# Side-chain substitutions in a minibinder against a nitroreductase family protein

The surface that the binder covers on its target, a nitroreductase family protein from Eubacteriales, consists mostly of loops. It includes a polar region rich in arginine, a loop bearing a tyrosine and a phenylalanine, and a nonpolar patch formed by a methionine and a leucine in strands. The binder is a minibinder of 64 residues.

Target sequence: MELLDLMRKRQSCRDFSDRPVRKEELFQCVEAARIAPSGQNHQPWKFVIVHRKDLCRQVAKIAQQYGEFNRFCEPCPAFVVVQKRYLPGDRDIELDLGLCVMQLCLEAEALGLSTCMIGSFGAEQLSDLLELSPQEPPRLLVAVGYAADETHREKTRLPYEEVVTYLGEES

Starting binder sequence: GKKVNVENDDELRAFVEKFLKRNGINLFEKELKGLMGNVRFVFSKSATEDEISALLRKILIFAD

Predicted starting complex, target first:
Amino acid sequence: MELLDLMRKRQSCRDFSDRPVRKEELFQCVEAARIAPSGQNHQPWKFVIVHRKDLCRQVAKIAQQYGEFNRFCEPCPAFVVVQKRYLPGDRDIELDLGLCVMQLCLEAEALGLSTCMIGSFGAEQLSDLLELSPQEPPRLLVAVGYAADETHREKTRLPYEEVVTYLGEES
Amino acid sequence: GKKVNVENDDELRAFVEKFLKRNGINLFEKELKGLMGNVRFVFSKSATEDEISALLRKILIFAD
Repeated sequence: MELLDLMRKRQSCRDFSDRPVRKEELFQCVEAARIAPSGQNHQPWKFVIVHRKDLCRQVAKIAQQYGEFNRFCEPCPAFVVVQKRYLPGDRDIELDLGLCVMQLCLEAEALGLSTCMIGSFGAEQLSDLLELSPQEPPRLLVAVGYAADETHREKTRLPYEEVVTYLGEES
Repeated sequence: GKKVNVENDDELRAFVEKFLKRNGINLFEKELKGLMGNVRFVFSKSATEDEISALLRKILIFAD
């Protein structure tokens, strides 16, 4: 039951303190991502841990390429950049990336960290900053840090019976 | 489609709140204001409801 409580607690954090995060915690979060399952075990991901403050400042600016919604990134002590790892053929890897990032965020929550998964950012600028291959572009940016406070939003979900069907009754 | 004047705070806010409620997305006031500012950055003056919705889905790729 502890895991389900953790899953209920995790939320997108958009108000970070500038309290530093230890590198060991970041390594642990990325290990959780790295061991995620993937289609045919293709592991279509690469990760860049951005922990140096000057780089974090530049990443936060790039996160705001398309407006101020991601301004909350400015005090963030760390980011994880999730790249598409090159694989031959035109594969749909979006399910795989969702799996690894969810594991990353849950591990972060277990460590007392907070996260936000960001999909709208200056991907080309981030590739240039981090010297990434154009064939392996950043797909997601994950802000990682401590929440500035402990406010919690309500998570609204459809009623259980609208999305779950149980087929286990005997006649 | 129907246009929204994104420079008008009340008009933009009304549409964004409708979108959030319809999708069961709960944001803090600070987040809502930031989201409205992002819409203004992309469109400047006005946009259709469909264009704004598409942008909101992209910004909120993983809503809680």

All structures and binding effects described here are computed predictions, not experimental findings. Each design is made from the running best, initially the starting binder, and compared with it; substitutions are carried forward only where stated.

1. This design has methionine in place of Leu60, which lies in the binder's third helix against target Phe69. Predicted binding after the substitution remains comparable. Methionine rests on the same ring, suggesting that either nonpolar side chain can supply this contact.

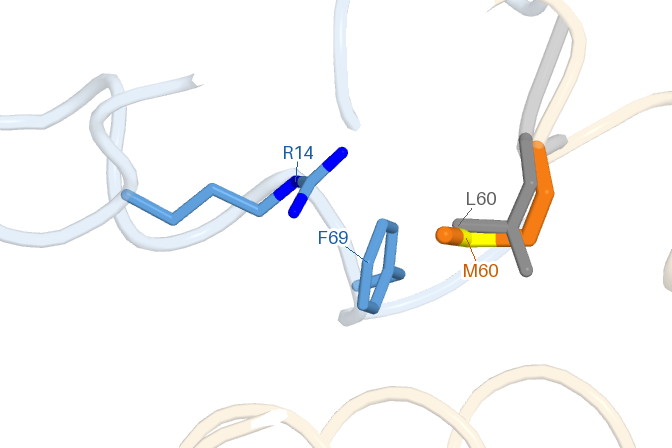
Methionine (orange) in place of binder Leu60 (gray), with target Arg14 and Phe69 in blue. These views use one predicted model apiece and draw its polar contacts as dashes; the text follows the consensus of the predictions, so the two can differ.

2. Asparagine is put in place of Phe28, a binder loop residue that lies against target Thr151 and Arg153. This variant is predicted to bind worse. Asparagine makes no lasting contact, probably because its small amide cannot cover the surface that the ring does.

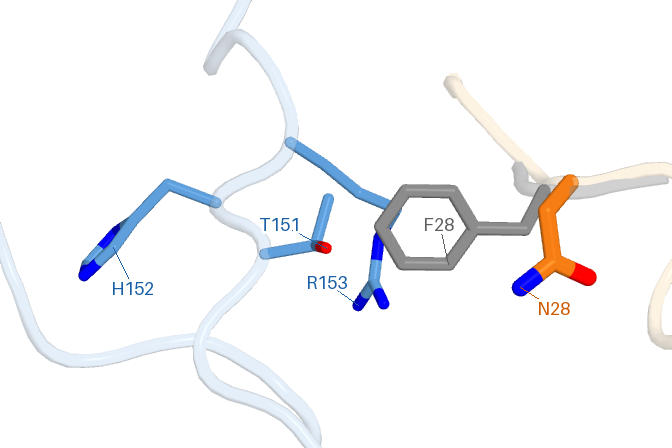
Asparagine in place of binder Phe28, with target Thr151, His152 and Arg153.

3. Histidine in place of Phe28 changes the same ring beside target Thr151 and Arg153. After this substitution, the modelled affinity is lower. Histidine retains the contact with Arg153 but not with Thr151, so a smaller, more polar ring seems only a partial replacement.

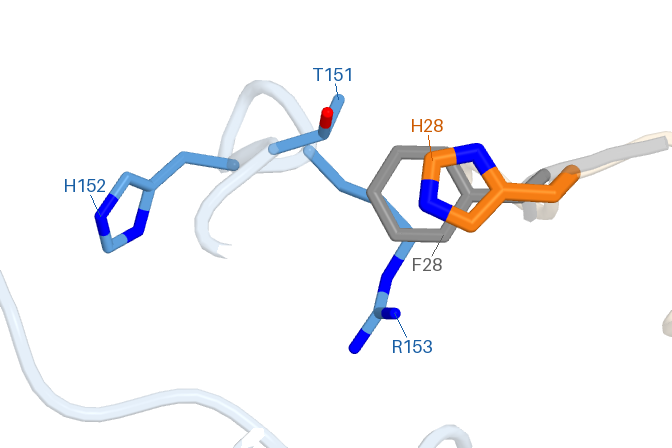
Histidine in place of binder Phe28, with target Thr151, His152 and Arg153.

4. Glutamate stands in place of Asn26, a binder loop residue that hydrogen-bonds to target Thr156, to the backbone of target Glu154 and, through its own backbone, to target Arg153. For this design, computed binding is lower. Only the bond to Thr156 disappears, which suggests that it depends on asparagine's shorter reach or its amide group.

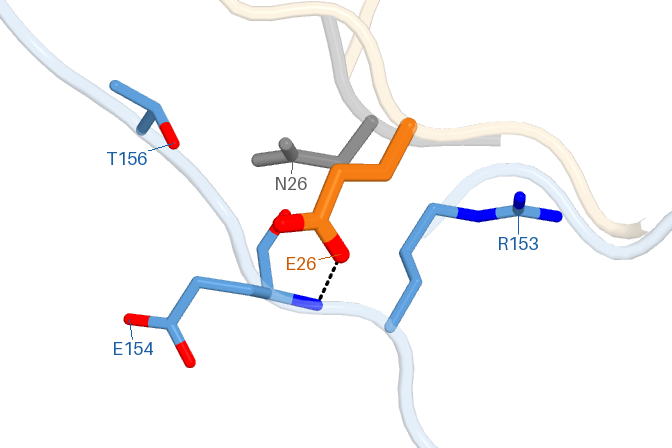
Glutamate in place of binder Asn26, with target Arg153, Glu154 and Thr156.

5. Tyrosine is put in place of Leu27, a binder loop residue that only grazes target Arg14. With this substitution applied, binding is expected to be reduced. Tyrosine merely brushes target Arg153, while binder Asn26 loses its backbone hydrogen bond to that arginine. The bulkier side chain may disturb the loop that positions its neighbour.

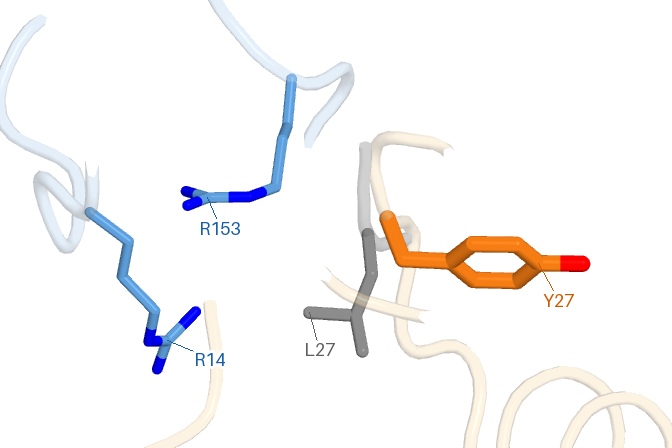
Tyrosine in place of binder Leu27, with target Arg14 and Arg153.

6. This design has asparagine in place of Gly24, a binder loop residue that scarcely reaches target Thr156. Predicted binding stays about the same. Asparagine does settle against Thr156, but the added contact apparently brings little net benefit.

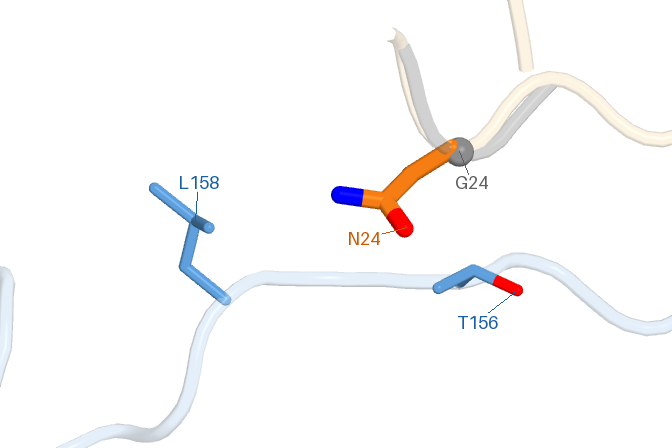
Asparagine in place of binder Gly24, with target Thr156 and Leu158.

7. Two substitutions come together: alanine in place of Gly37, in the binder's second helix and hardly touching target Glu68, and glutamate in place of Ile61, in its terminal loop against target Gly119. The variant is predicted to bind better and becomes the running best. Ala37 rests on Glu68, and Glu61 forms a salt bridge with target Arg139. The backbone of binder Lys58 also gains a hydrogen bond to target Ser120, and binder Phe62 meets Gly119. Charge pairing, closer packing and alanine's preference for helices could all contribute, but neither substitution can be credited alone.

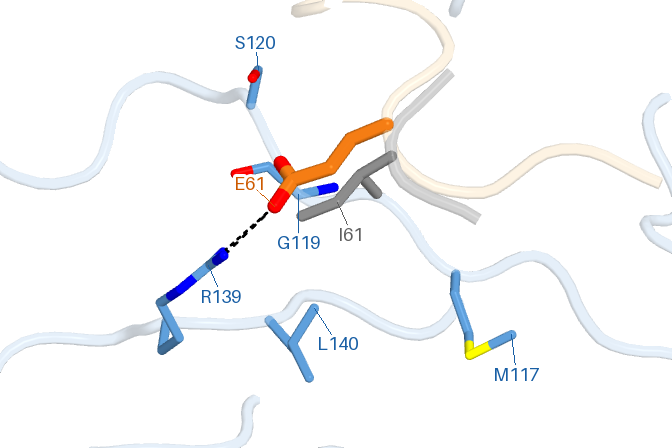
Glutamate in place of binder Ile61, with target Gly119, Ser120 and Arg139.

8. Tyrosine stands in place of Asp64, the binder's terminal residue. On the target, the aspartate forms a salt bridge with Arg10, hydrogen-bonds to Ser12 and Arg157, and nestles among Gln11, Ser12, Arg153 and Lys155. After the substitution, predicted affinity is much lower. Tyrosine makes only glancing contacts, probably because a large neutral ring suits this positively charged site far less than a compact carboxylate does.

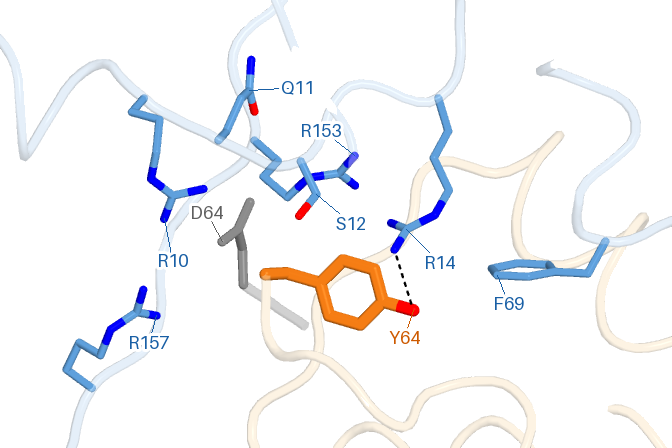
Tyrosine in place of binder Asp64, with target Arg10, Ser12, Arg153 and Arg157.

9. Valine is put in place of Phe28, the binder loop residue covering target Thr151 and Arg153. For this design, modelled binding is far lower. Valine only skims Arg153, and binder Asn38, Phe62 and Asp64 also lose contacts. A short, branched side chain seems unable to seat the loop as the flat ring does, with effects across the interface.

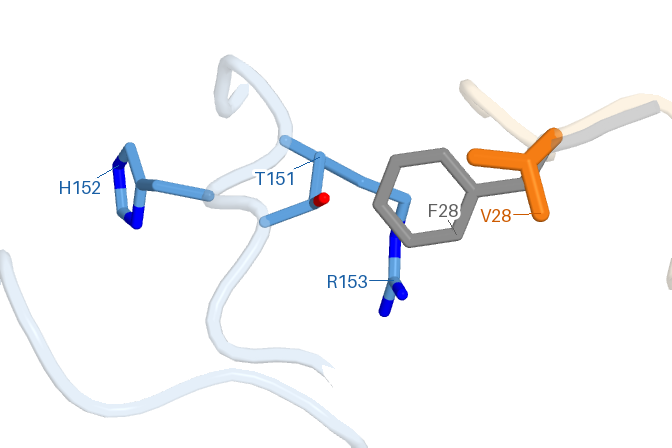
Valine in place of binder Phe28, with target Thr151, His152 and Arg153.

10. This design has phenylalanine in place of Leu35, which meets target Phe69 from the binder's second helix. With it applied, binding is expected to be greatly reduced. The new ring still touches Phe69, but binder Leu60 no longer does, and other contacts are both gained and lost. Crowding may force a rearrangement, although the contacts alone do not explain so large a decline.

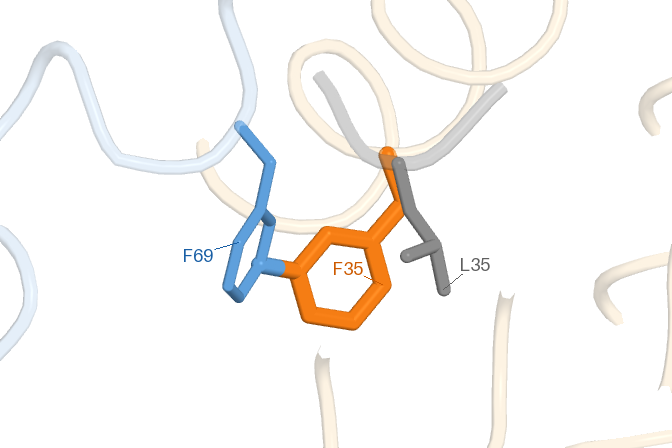
Phenylalanine in place of binder Leu35, with target Phe69.

11. Leucine stands in place of Phe62, which spreads from the binder's terminal loop over target Met117, Gly119 and Leu140. Predicted binding deteriorates. Leucine reaches only Met117, and binder Asp64 loses a hydrogen bond to target Ser12. Nonpolar character alone appears insufficient without the breadth of the ring.

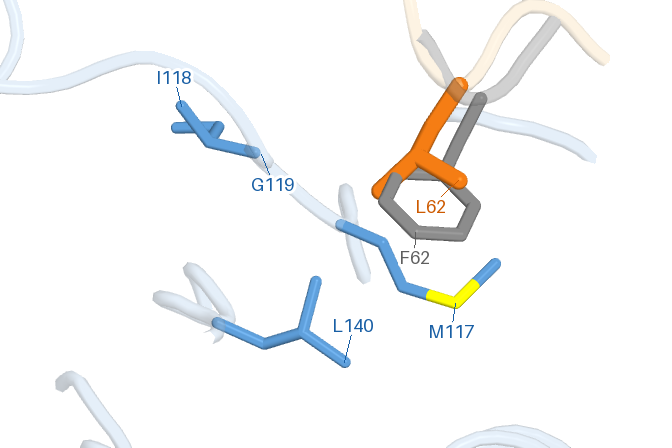
Leucine in place of binder Phe62, with target Met117, Gly119 and Leu140.

12. Glutamine in place of Phe62 alters the same contact with target Met117, Gly119 and Leu140. This variant is computed to bind worse. Glutamine reaches Met117 and Leu140 but not Gly119, and binder Asp64 ceases to rest on target Arg153. A polar amide is probably a poorer partner for this nonpolar patch.

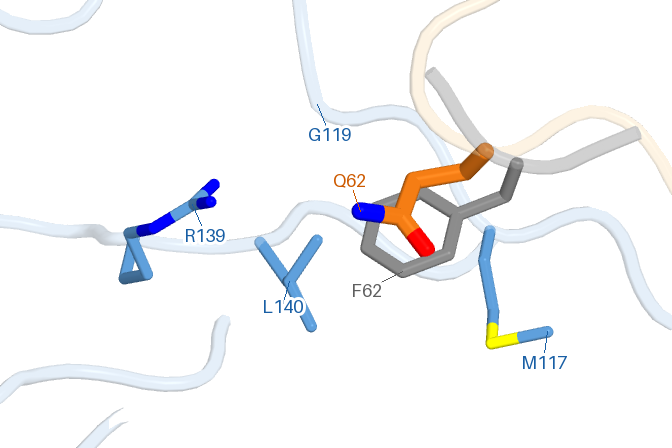
Glutamine in place of binder Phe62, with target Met117, Gly119 and Leu140.

13. Serine is put in place of Phe62, again replacing the ring over target Met117, Gly119 and Leu140. Afterwards, predicted affinity is far lower. Serine touches only Met117, and binder Asp64 again loses its packing against target Arg153. Since the smallest replacement fares worst, coverage of the patch appears to matter.

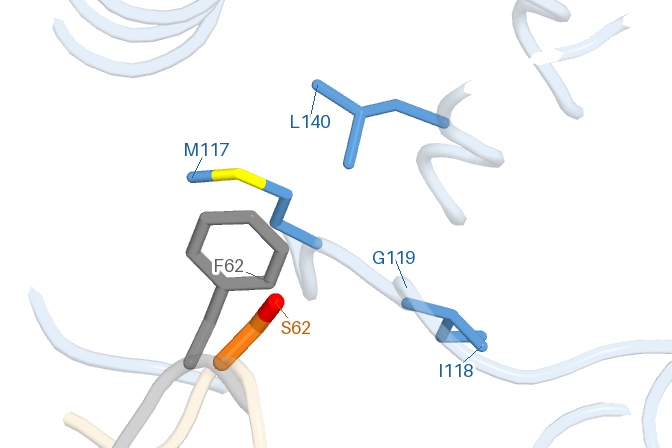
Serine in place of binder Phe62, with target Met117, Gly119 and Leu140.

14. The binder's second helix receives lysine in place of Glu31, which forms salt bridges with target Arg14 and Arg153, and glutamine in place of Phe41, which lies on target Tyr66 and Gly67. For this pair, computed binding is much lower. The modelled complex is too uncertain for new contacts to be assigned. Repulsion between lysine and the arginines is plausible, as is lost aromatic packing, but the effects cannot be separated.

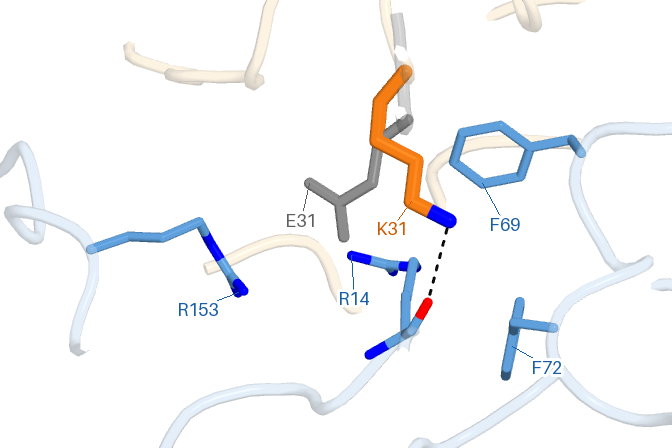
Lysine in place of binder Glu31, with target Arg14, Phe69 and Arg153.

15. This design has alanine in place of Gly34, in the binder's second helix and just within reach of target Glu68 and Phe69. With it applied, predicted binding is enhanced, and the design becomes the running best. The added methyl group meets Phe69, probably filling a small gap and steadying the helix. This apparently outweighs other changes: binder Lys58 and Phe62 lose their contacts with target Ser120 and Gly119, respectively, and binder Glu61 approaches the like charge of target Glu94.

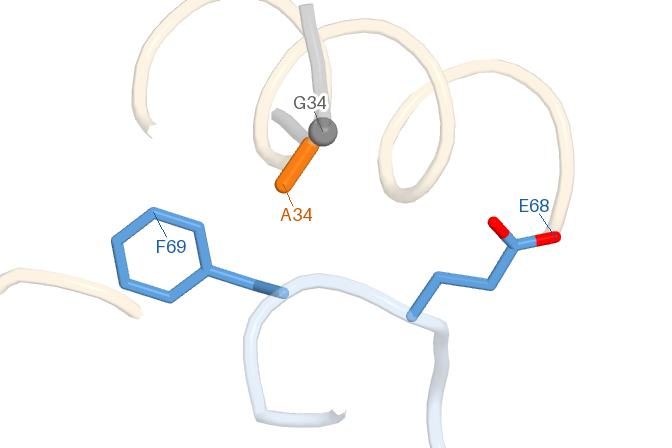
Alanine in place of binder Gly34, with target Glu68 and Phe69.

16. Asparagine stands in place of Leu35, the binder helix residue against target Phe69. Modelled binding deteriorates sharply. Asparagine has no stable contact, binder Ala34 leaves Phe69, and binder Asn38 loses its hold on target Tyr66 and Gly67, though some contacts form elsewhere. Together with the phenylalanine variant, this suggests that position 35 needs both nonpolar character and moderate size.

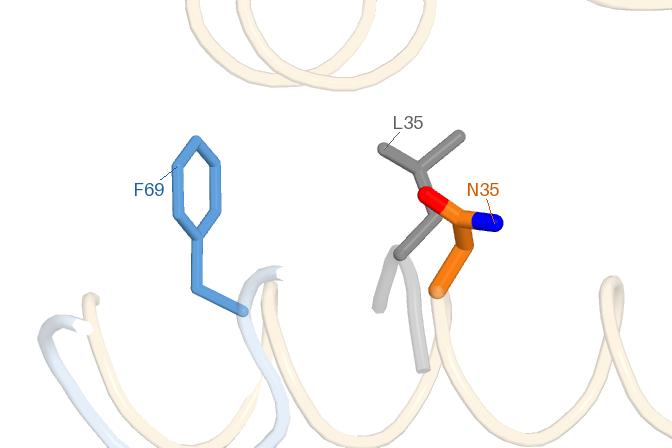
Asparagine in place of binder Leu35, with target Phe69.

17. Glutamine is put in place of Glu31, the binder helix residue paired with target Arg14 and Arg153. After this substitution, predicted affinity is lower. Glutamine still lies against Arg14 and hydrogen-bonds to its backbone, but the salt bridges vanish, and binder Phe28 and Asp64 lose some packing. Because the side chains are similar in shape, the missing charge is the likely cause.

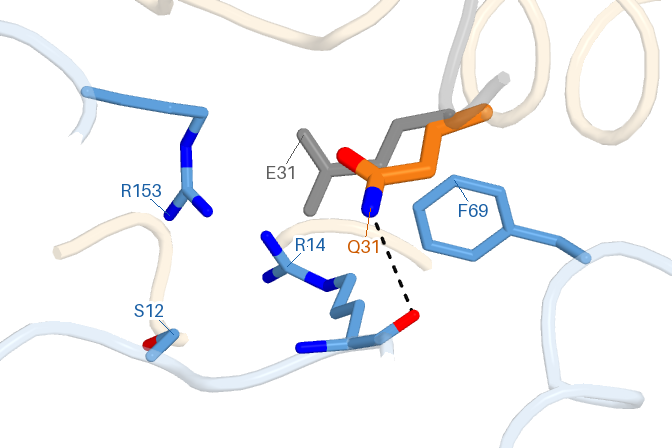
Glutamine in place of binder Glu31, with target Ser12, Arg14 and Arg153.

18. This design has serine in place of Asn38, which from the binder's second helix hydrogen-bonds to the backbone of target Tyr66, Glu68 and Phe69 and rests on target Gly67 and Phe69. The variant is predicted to bind better and becomes the running best. Serine keeps the hydrogen bonds without that packing, while binder Ala34 and Ala37 settle against Glu68 and binder Leu55 reaches Tyr66. The shorter side chain may let the binder sit closer to this loop.

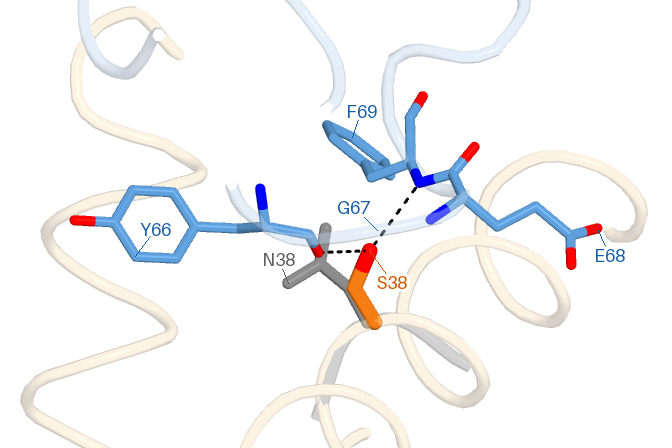
Serine in place of binder Asn38, with target Tyr66, Gly67, Glu68 and Phe69.

The best design overall is design 18, with alanine in place of both Gly34 and Gly37, serine in place of Asn38 and glutamate in place of Ile61. It is predicted to bind far better than the starting binder, and its interface is modelled with confidence.

Final binder sequence: GKKVNVENDDELRAFVEKFLKRNGINLFEKELKALMASVRFVFSKSATEDEISALLRKILEFAD

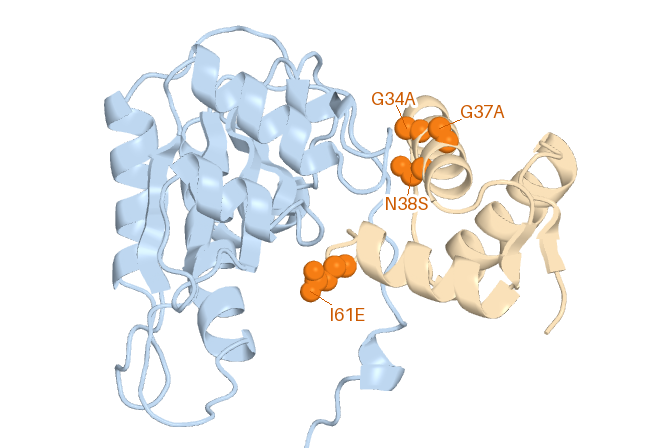
The whole final complex, with the target in pale blue, the binder in pale orange and the side chains that differ from the start as orange spheres.

Against the target loop from Tyr66 to Phe69, the predictions favor small side chains around a medium-sized nonpolar one: alanine at binder position 34, a hydrogen-bonding serine at 38 and leucine at 35, with leucine or methionine at 60. Alanine at 37 and glutamate at 61, the latter facing target Arg139, are supported only as a pair. In the target's arginine-rich region, the predictions favor acidic residues at binder positions 31 and 64, asparagine at 26 and phenylalanine at 28, while target Met117 and Leu140 are best covered by phenylalanine at 62. They argue against removing those negative charges, shrinking either phenylalanine, placing an aromatic or polar residue at 35, or introducing glutamate at 26 or tyrosine at 27.